Student: A loop lysine stands out at this site on pig liver fatty acid-binding protein. How does the antibody Fv meet it?

Target: MNFSGKYQVQSQENFEAFMKAVGLPDELIQKGKDIKGTSEIVQNGKHFKLTITTGSKVVQNEFTLGEECEMETLTGEKVKTVVQLEGDNKLVTTFKGIKSVTELNGDIITSTMTLGDIVFKRISKRI

Starting design: VH: QVQLVQSGAEVKKPGASVKVSCKAFGYAFTAYRMHWVRQAPGQGLEWVGWIYPGDGETNYAQKFQGRVTMTRDTSISTAYMELSRLRSDDTAVYYCAREQPLSSGLGIWGQGTMVTVSS VL: DIQMTQSPSSVSASVGDRVTIACRASESISKKLNWYQQRPGKAPQLLIYAATYLHSGVPSRFSGSGSGTDFTLTINSLQPEDFATYYCQQYYDDSWTFGGGTKLEIK

Tutor: That is target K96, which forms a salt bridge with VH E99 and hydrogen bonds with VH S104 and the backbone of VH P101. Nearby, VH L102 rests against target V22, F95 and I98. Binder residues carry VH or VL, all others are the target's, and numbering is sequential along each chain. All structures and binding effects here are computed and would need confirming by experiment.

Student: Taking the start as the working design, would you expect VH S103K to loosen its hold?

Tutor: Yes, the predicted hold loosens greatly. The serine, in CDR-H3, lies against target G23. The lysine variant has no reliable pose, so a poorly tolerated positive charge is only a possible explanation.

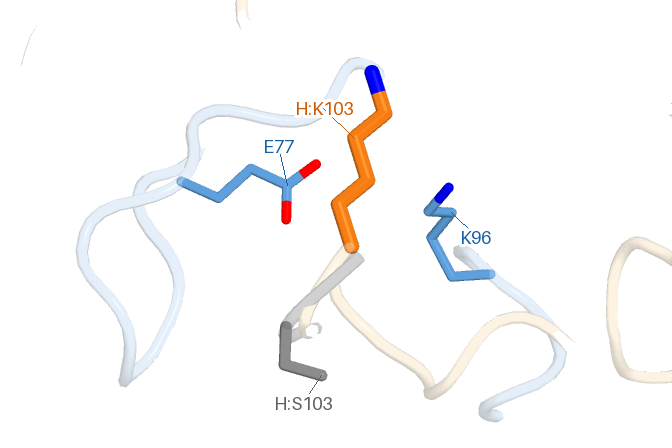
VH S103K with the old binder overlaid on the new pose, showing the old side chain in gray, the new in orange, and target E77 and K96 in blue. Only one of the repeated predictions is pictured each time, with dashes for its possible hydrogen bonds; a bond that most other predictions lack is treated as absent in the text.

Student: Is VH L102H expected to increase affinity?

Tutor: No, a large decrease is expected. This CDR-H3 leucine contacts target V22, T73, T75, F95 and I98, while its backbone hydrogen-bonds to V22 and T75. Histidine yields no trustworthy pose, and its polar ring probably suits this greasy patch poorly.

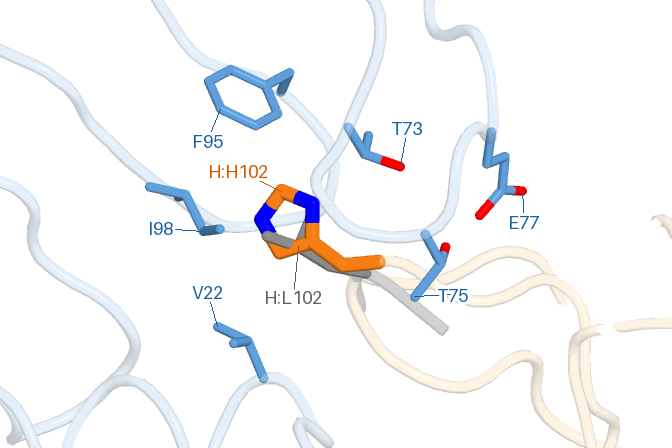
VH L102H among target V22, T73, T75, F95 and I98.

Student: Does the VH S103Y variant bind less or more avidly than the working design?

Tutor: About equally, by prediction. Tyrosine keeps the contact with target G23 and reaches P25 and T75, but VH L102 loses its F95 contact and its backbone bond to T75. The gains and losses may cancel, and serine stays.

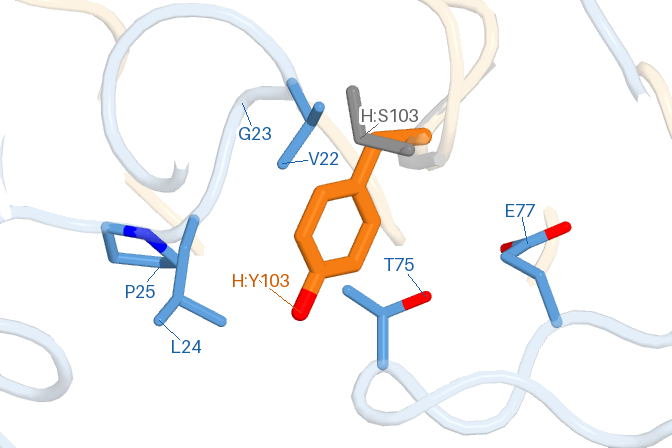
VH S103Y beside target G23, P25 and T75.

Student: Does VH E99Y retain less affinity than the working design?

Tutor: Yes, it is predicted to retain far less. The edit removes the CDR-H3 charge that pairs with target K96 and introduces a bulky ring. Either could matter, and there is no dependable pose to distinguish them.

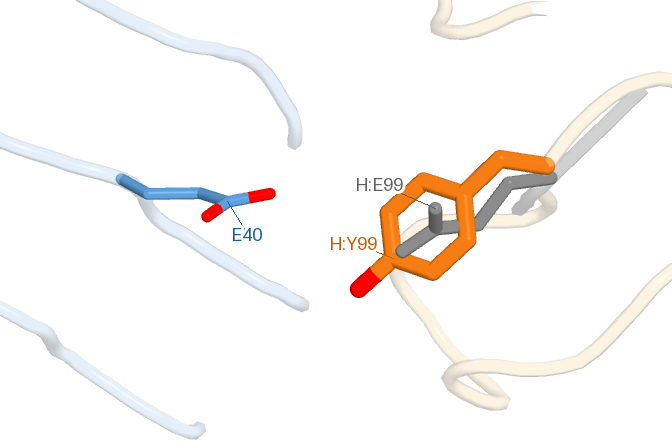
VH E99Y with target E40, the old binder overlaid on the new pose.

Student: Would VH L102E loosen the hold?

Tutor: Yes, the modelled hold is much looser, and the binder cannot be placed with confidence. Burying a carboxylate against target V22, F95 and I98 would likely be costly. As with histidine, the result suggests a need for a nonpolar side chain.

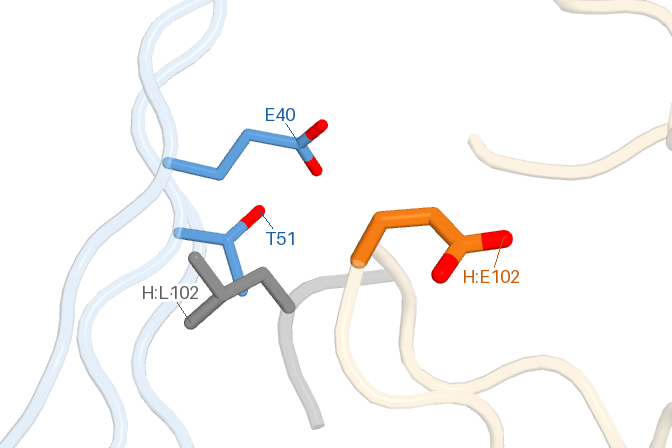
VH L102E with target E40 and T51, the old binder overlaid on the new pose.

Student: Is VH E99Q expected to raise affinity?

Tutor: No, a decrease is expected. Glutamine only grazes target K96, so the salt bridge is gone. VH S104 also loses its bond to K96 and VH A28 leaves G116, although new contacts form with L115, G97 and K20. Since glutamine is about the size of glutamate, the charge appears to matter.

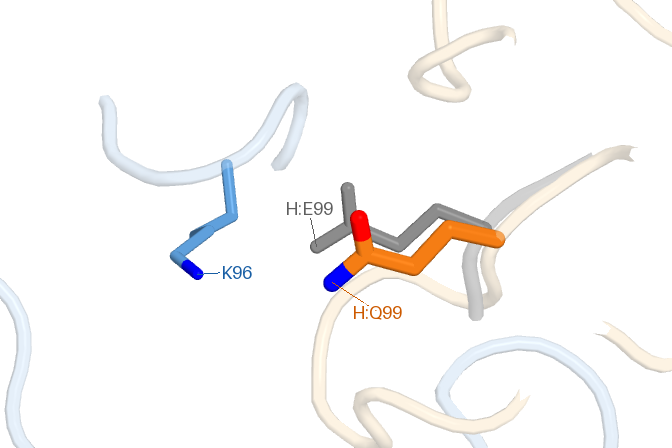
VH E99Q beside target K96.

Student: Is binding less or more avid with VH S104N?

Tutor: It is computed to be about as avid. Asparagine preserves this CDR-H3 position's hydrogen bond to target K96. VH Q100 gains a bond to the K20 backbone, while the VH E99 salt bridge and contacts with F95 and L28 drop out. That bridge can apparently lapse without a net cost when the glutamate remains.

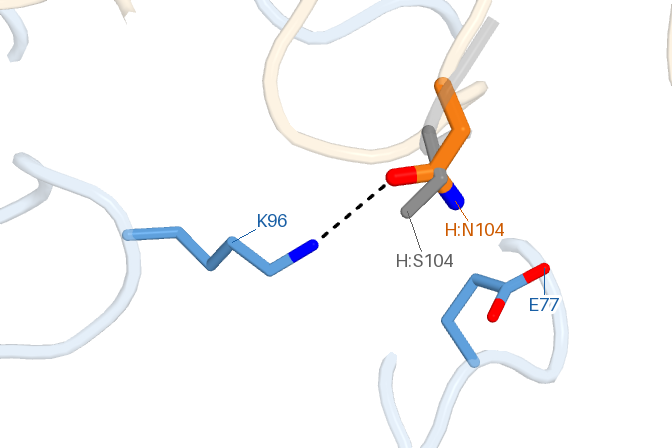
VH S104N with target E77 and K96.

Student: Does the VH Q100H variant retain less affinity?

Tutor: Yes, far less in the prediction. The glutamine, also in CDR-H3, merely brushes target V22 and G23, and histidine gives no reliable pose. Such light contacts do not explain so large a loss.

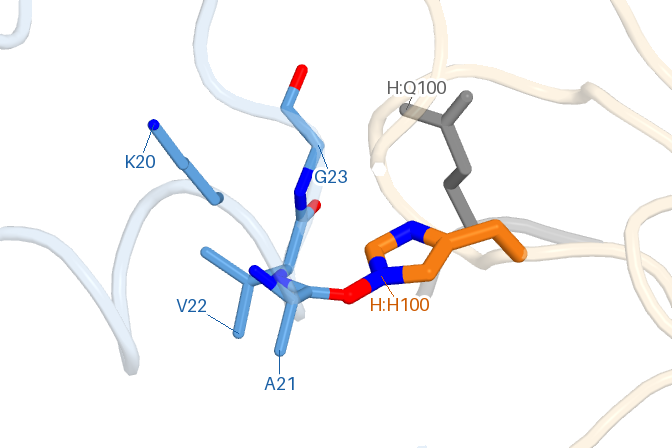
VH Q100H near target K20, A21, V22 and G23.

Student: Would you expect VL Y49R to loosen the hold?

Tutor: No, the predicted hold is essentially unchanged. At this framework position, arginine keeps the hydrogen bond to the target's G23 backbone but gives up the ring's contact with P25. VH Q100 and VL S56 gain bonds to K20, perhaps offsetting the links to K96 that VH E99 and VH S104 lose.

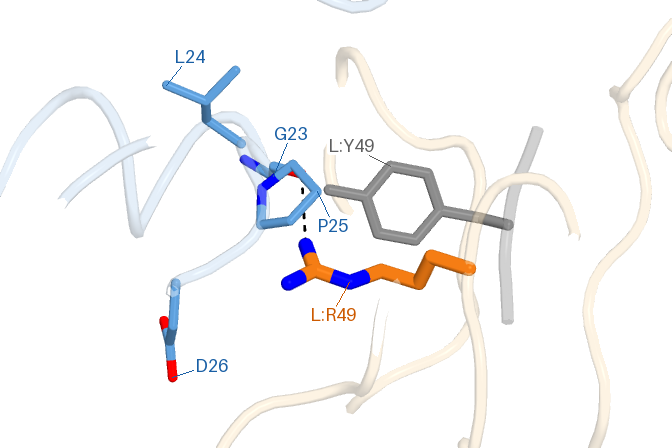
VL Y49R beside target G23, L24, P25 and D26.

Student: Should VH S104K increase affinity?

Tutor: No, a steep decrease is expected, with no convincing pose. Serine and asparagine can both accept a hydrogen bond from target K96. Lysine cannot, and it plausibly repels or crowds that residue.

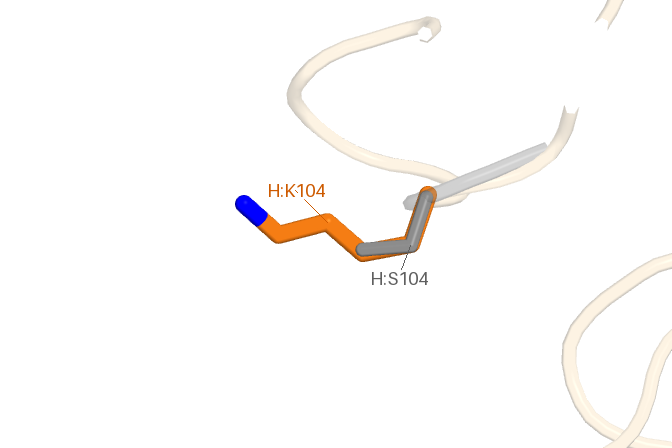
VH S104K with the old binder overlaid on the new pose and no target residue close enough to draw.

Student: Does VL Y53S bind less or more avidly?

Tutor: About equally, as modelled. The CDR-L2 tyrosine touches target P25 and L28, whereas serine reaches only P25. Elsewhere, contacts form with L115, K96 and K20, and VH S104 loses its bond to K96. The ring seems dispensable, but the working design is still the starting one.

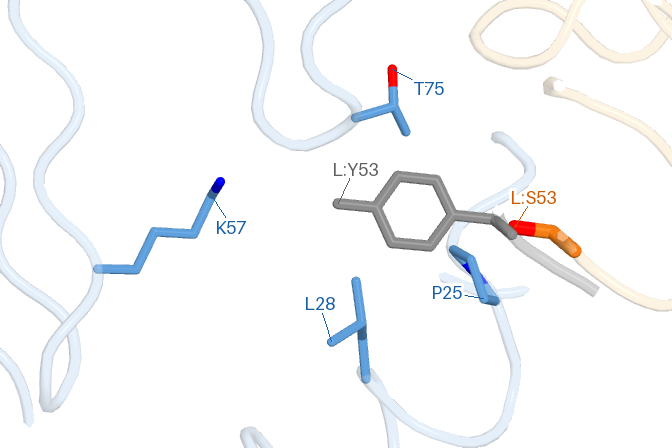
VL Y53S with target P25, L28, K57 and T75.

Student: Does VH Y52F retain less affinity than the working design?

Tutor: No, it is predicted to hold slightly more, and the edit joins the working design. Either ring in this CDR-H2 position lies against target G97, so the contacts do not explain the gain. Shedding the hydroxyl may make the ring a little easier to bury.

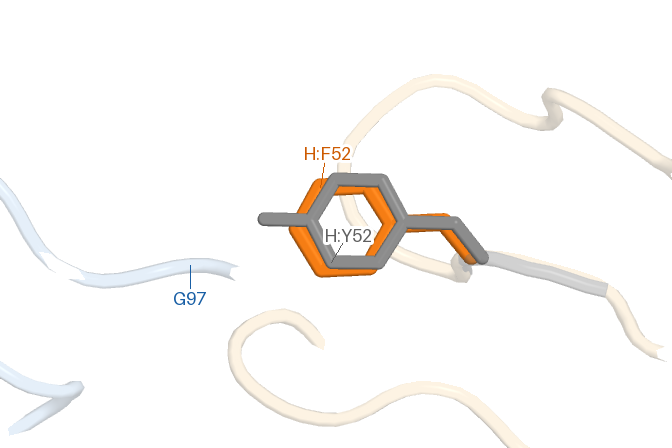
VH Y52F beside target G97.

Student: Would VH Q100F loosen the hold of this new working design?

Tutor: No, it tightens the predicted hold and is carried forward. Glutamine here contacts only target G23, while phenylalanine spreads across A21, V22 and G23 at the end of a helix. Since histidine fares so badly, the benefit likely depends on the ring being nonpolar.

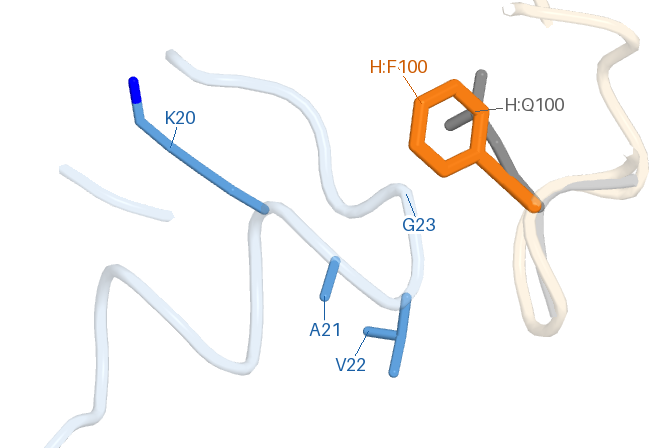
VH Q100F near target K20, A21, V22 and G23.

Student: Is VH S103P expected to increase affinity?

Tutor: No, little change is expected, so serine stays. Proline trades target G23 for T75 and E77. VH P101 gains packing against K96 but leaves L115, and VH F100 leaves A21. This step seems to redistribute the loop's contacts without net benefit.

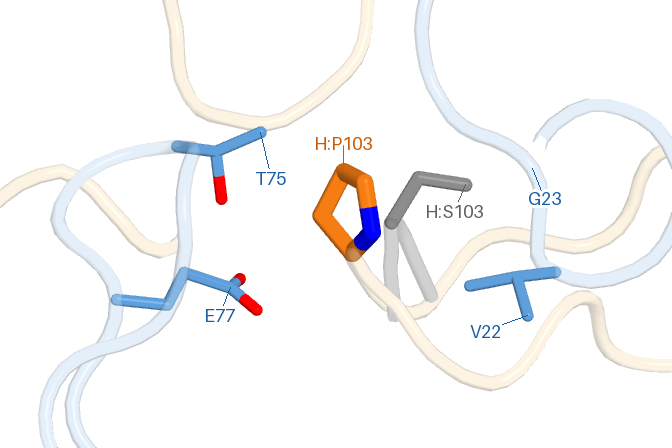
VH S103P with target V22, G23, T75 and E77.

Student: Does the VL S95P variant bind less or more avidly?

Tutor: The prediction is about equal, and the edit is left out. Neither residue at this CDR-L3 position touches the target consistently. Around target E77, VL Y91 lets go, VH S104 forms a hydrogen bond and the like charge of VH E99 comes close. VH A28 also loses G116.

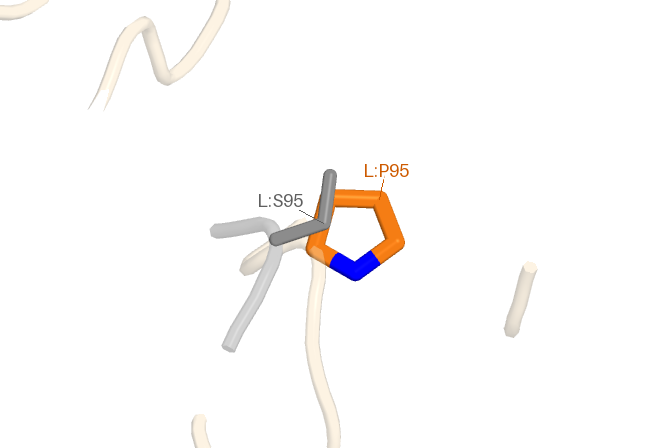
VL S95P, with no target residue near enough to show.

Student: Does VH A28T retain less affinity?

Tutor: No, its computed affinity is about the same, and alanine stays. Both residues rest against target G116 from CDR-H1. VH S104 picks up a hydrogen bond to E77, to no evident advantage.

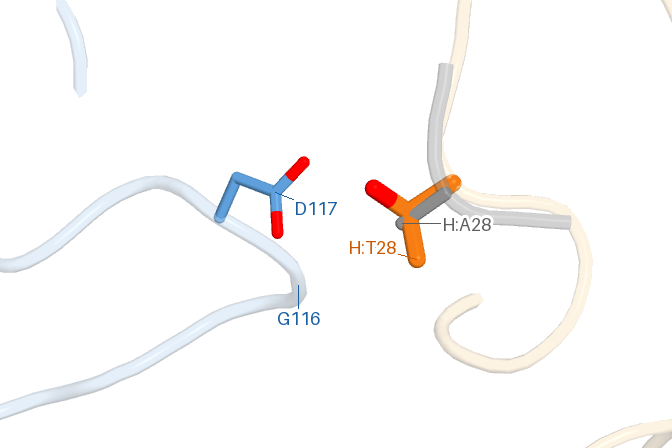
VH A28T beside target G116 and D117.

Student: Would you expect VL K32Y to loosen the hold?

Tutor: No, the predicted hold tightens slightly, and the edit is kept. This CDR-L1 lysine forms a salt bridge with target E77 in the starting design, but in the working design it only skims E77 and K78. Tyrosine lies against E77 and hydrogen-bonds to the K78 backbone, which probably outweighs a loosely engaged charge.

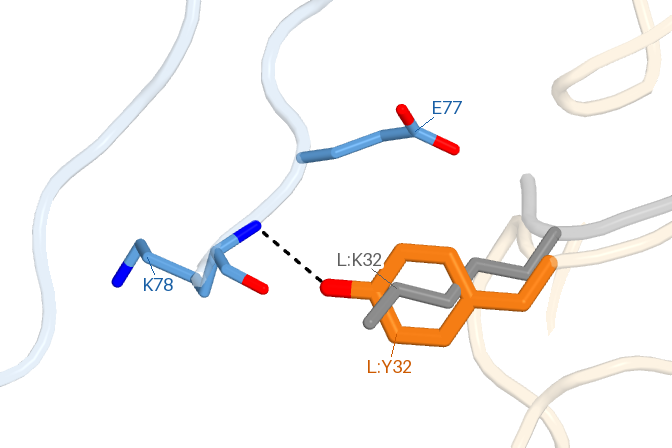
VL K32Y with target E77 and K78.

Student: Is VH P101I expected to increase affinity?

Tutor: No, a large decrease is expected. Isoleucine keeps this CDR-H3 proline's contacts with target V22, K96, I98 and L115, adding F95 and a backbone bond to V22. However, VH R33 loses its packing against K96, VH F52 against G97 and VH F100 against V22, despite new CDR-H1 contacts with G97 and A21. Proline's rigidity may hold the loop in a shape that suits its neighbours.

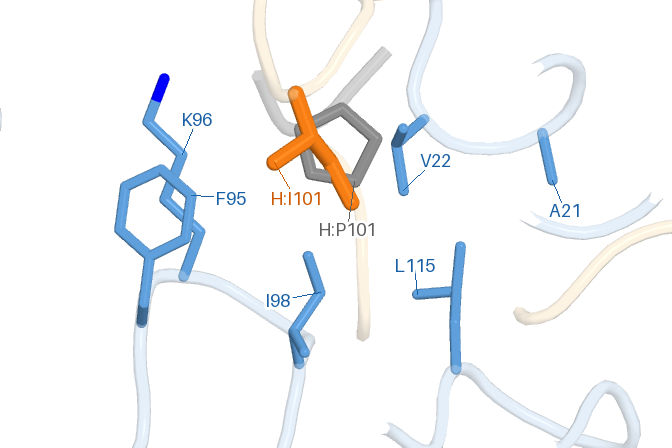
VH P101I among target A21, V22, F95, K96, I98 and L115.

Student: Which design ranks highest overall?

Tutor: The one combining VH Y52F/Q100F with VL K32Y. It is predicted to bind far better than the start, with moderate confidence in the modelled interface.

Its sequence is: VH: QVQLVQSGAEVKKPGASVKVSCKAFGYAFTAYRMHWVRQAPGQGLEWVGWIFPGDGETNYAQKFQGRVTMTRDTSISTAYMELSRLRSDDTAVYYCAREFPLSSGLGIWGQGTMVTVSS VL: DIQMTQSPSSVSASVGDRVTIACRASESISKYLNWYQQRPGKAPQLLIYAATYLHSGVPSRFSGSGSGTDFTLTINSLQPEDFATYYCQQYYDDSWTFGGGTKLEIK

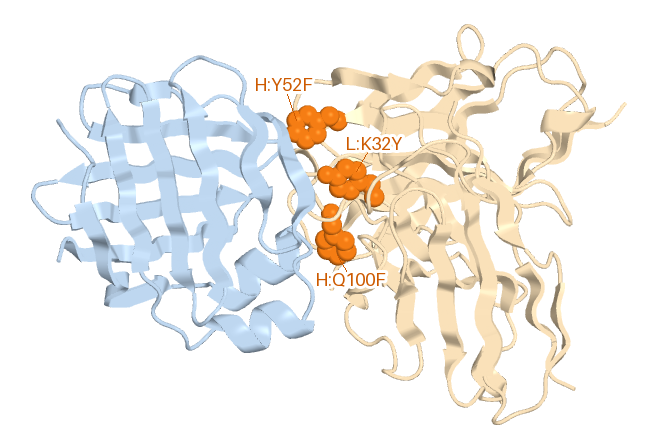
The whole complex, with the target in pale blue, the binder in pale orange, and the side chains of VH Y52F/Q100F and VL K32Y as orange spheres.

Student: What does this target want from a binder?

Tutor: The predictions favor an interface carried by a nonpolar stretch of CDR-H3: phenylalanine at VH 100 over target A21 to G23, proline at VH 101, and leucine at VH 102 against V22, F95 and I98. Around target K96, they favor glutamate at VH 99 and a small, neutral hydrogen-bond partner at VH 104. Phenylalanine at VH 52 against G97 and tyrosine at VL 32 against E77 and K78 each add a little.

VH 28, VL 49, VL 53 and VL 95 tolerate the replacements tried, and VH 103 accepts serine, tyrosine or proline. The predictions argue against lysine at VH 103 or VH 104, histidine at VH 100, polar or charged residues at VH 102, and giving up the acid at VH 99. They also disfavor isoleucine in place of the VH 101 proline, even though it touches more of the target.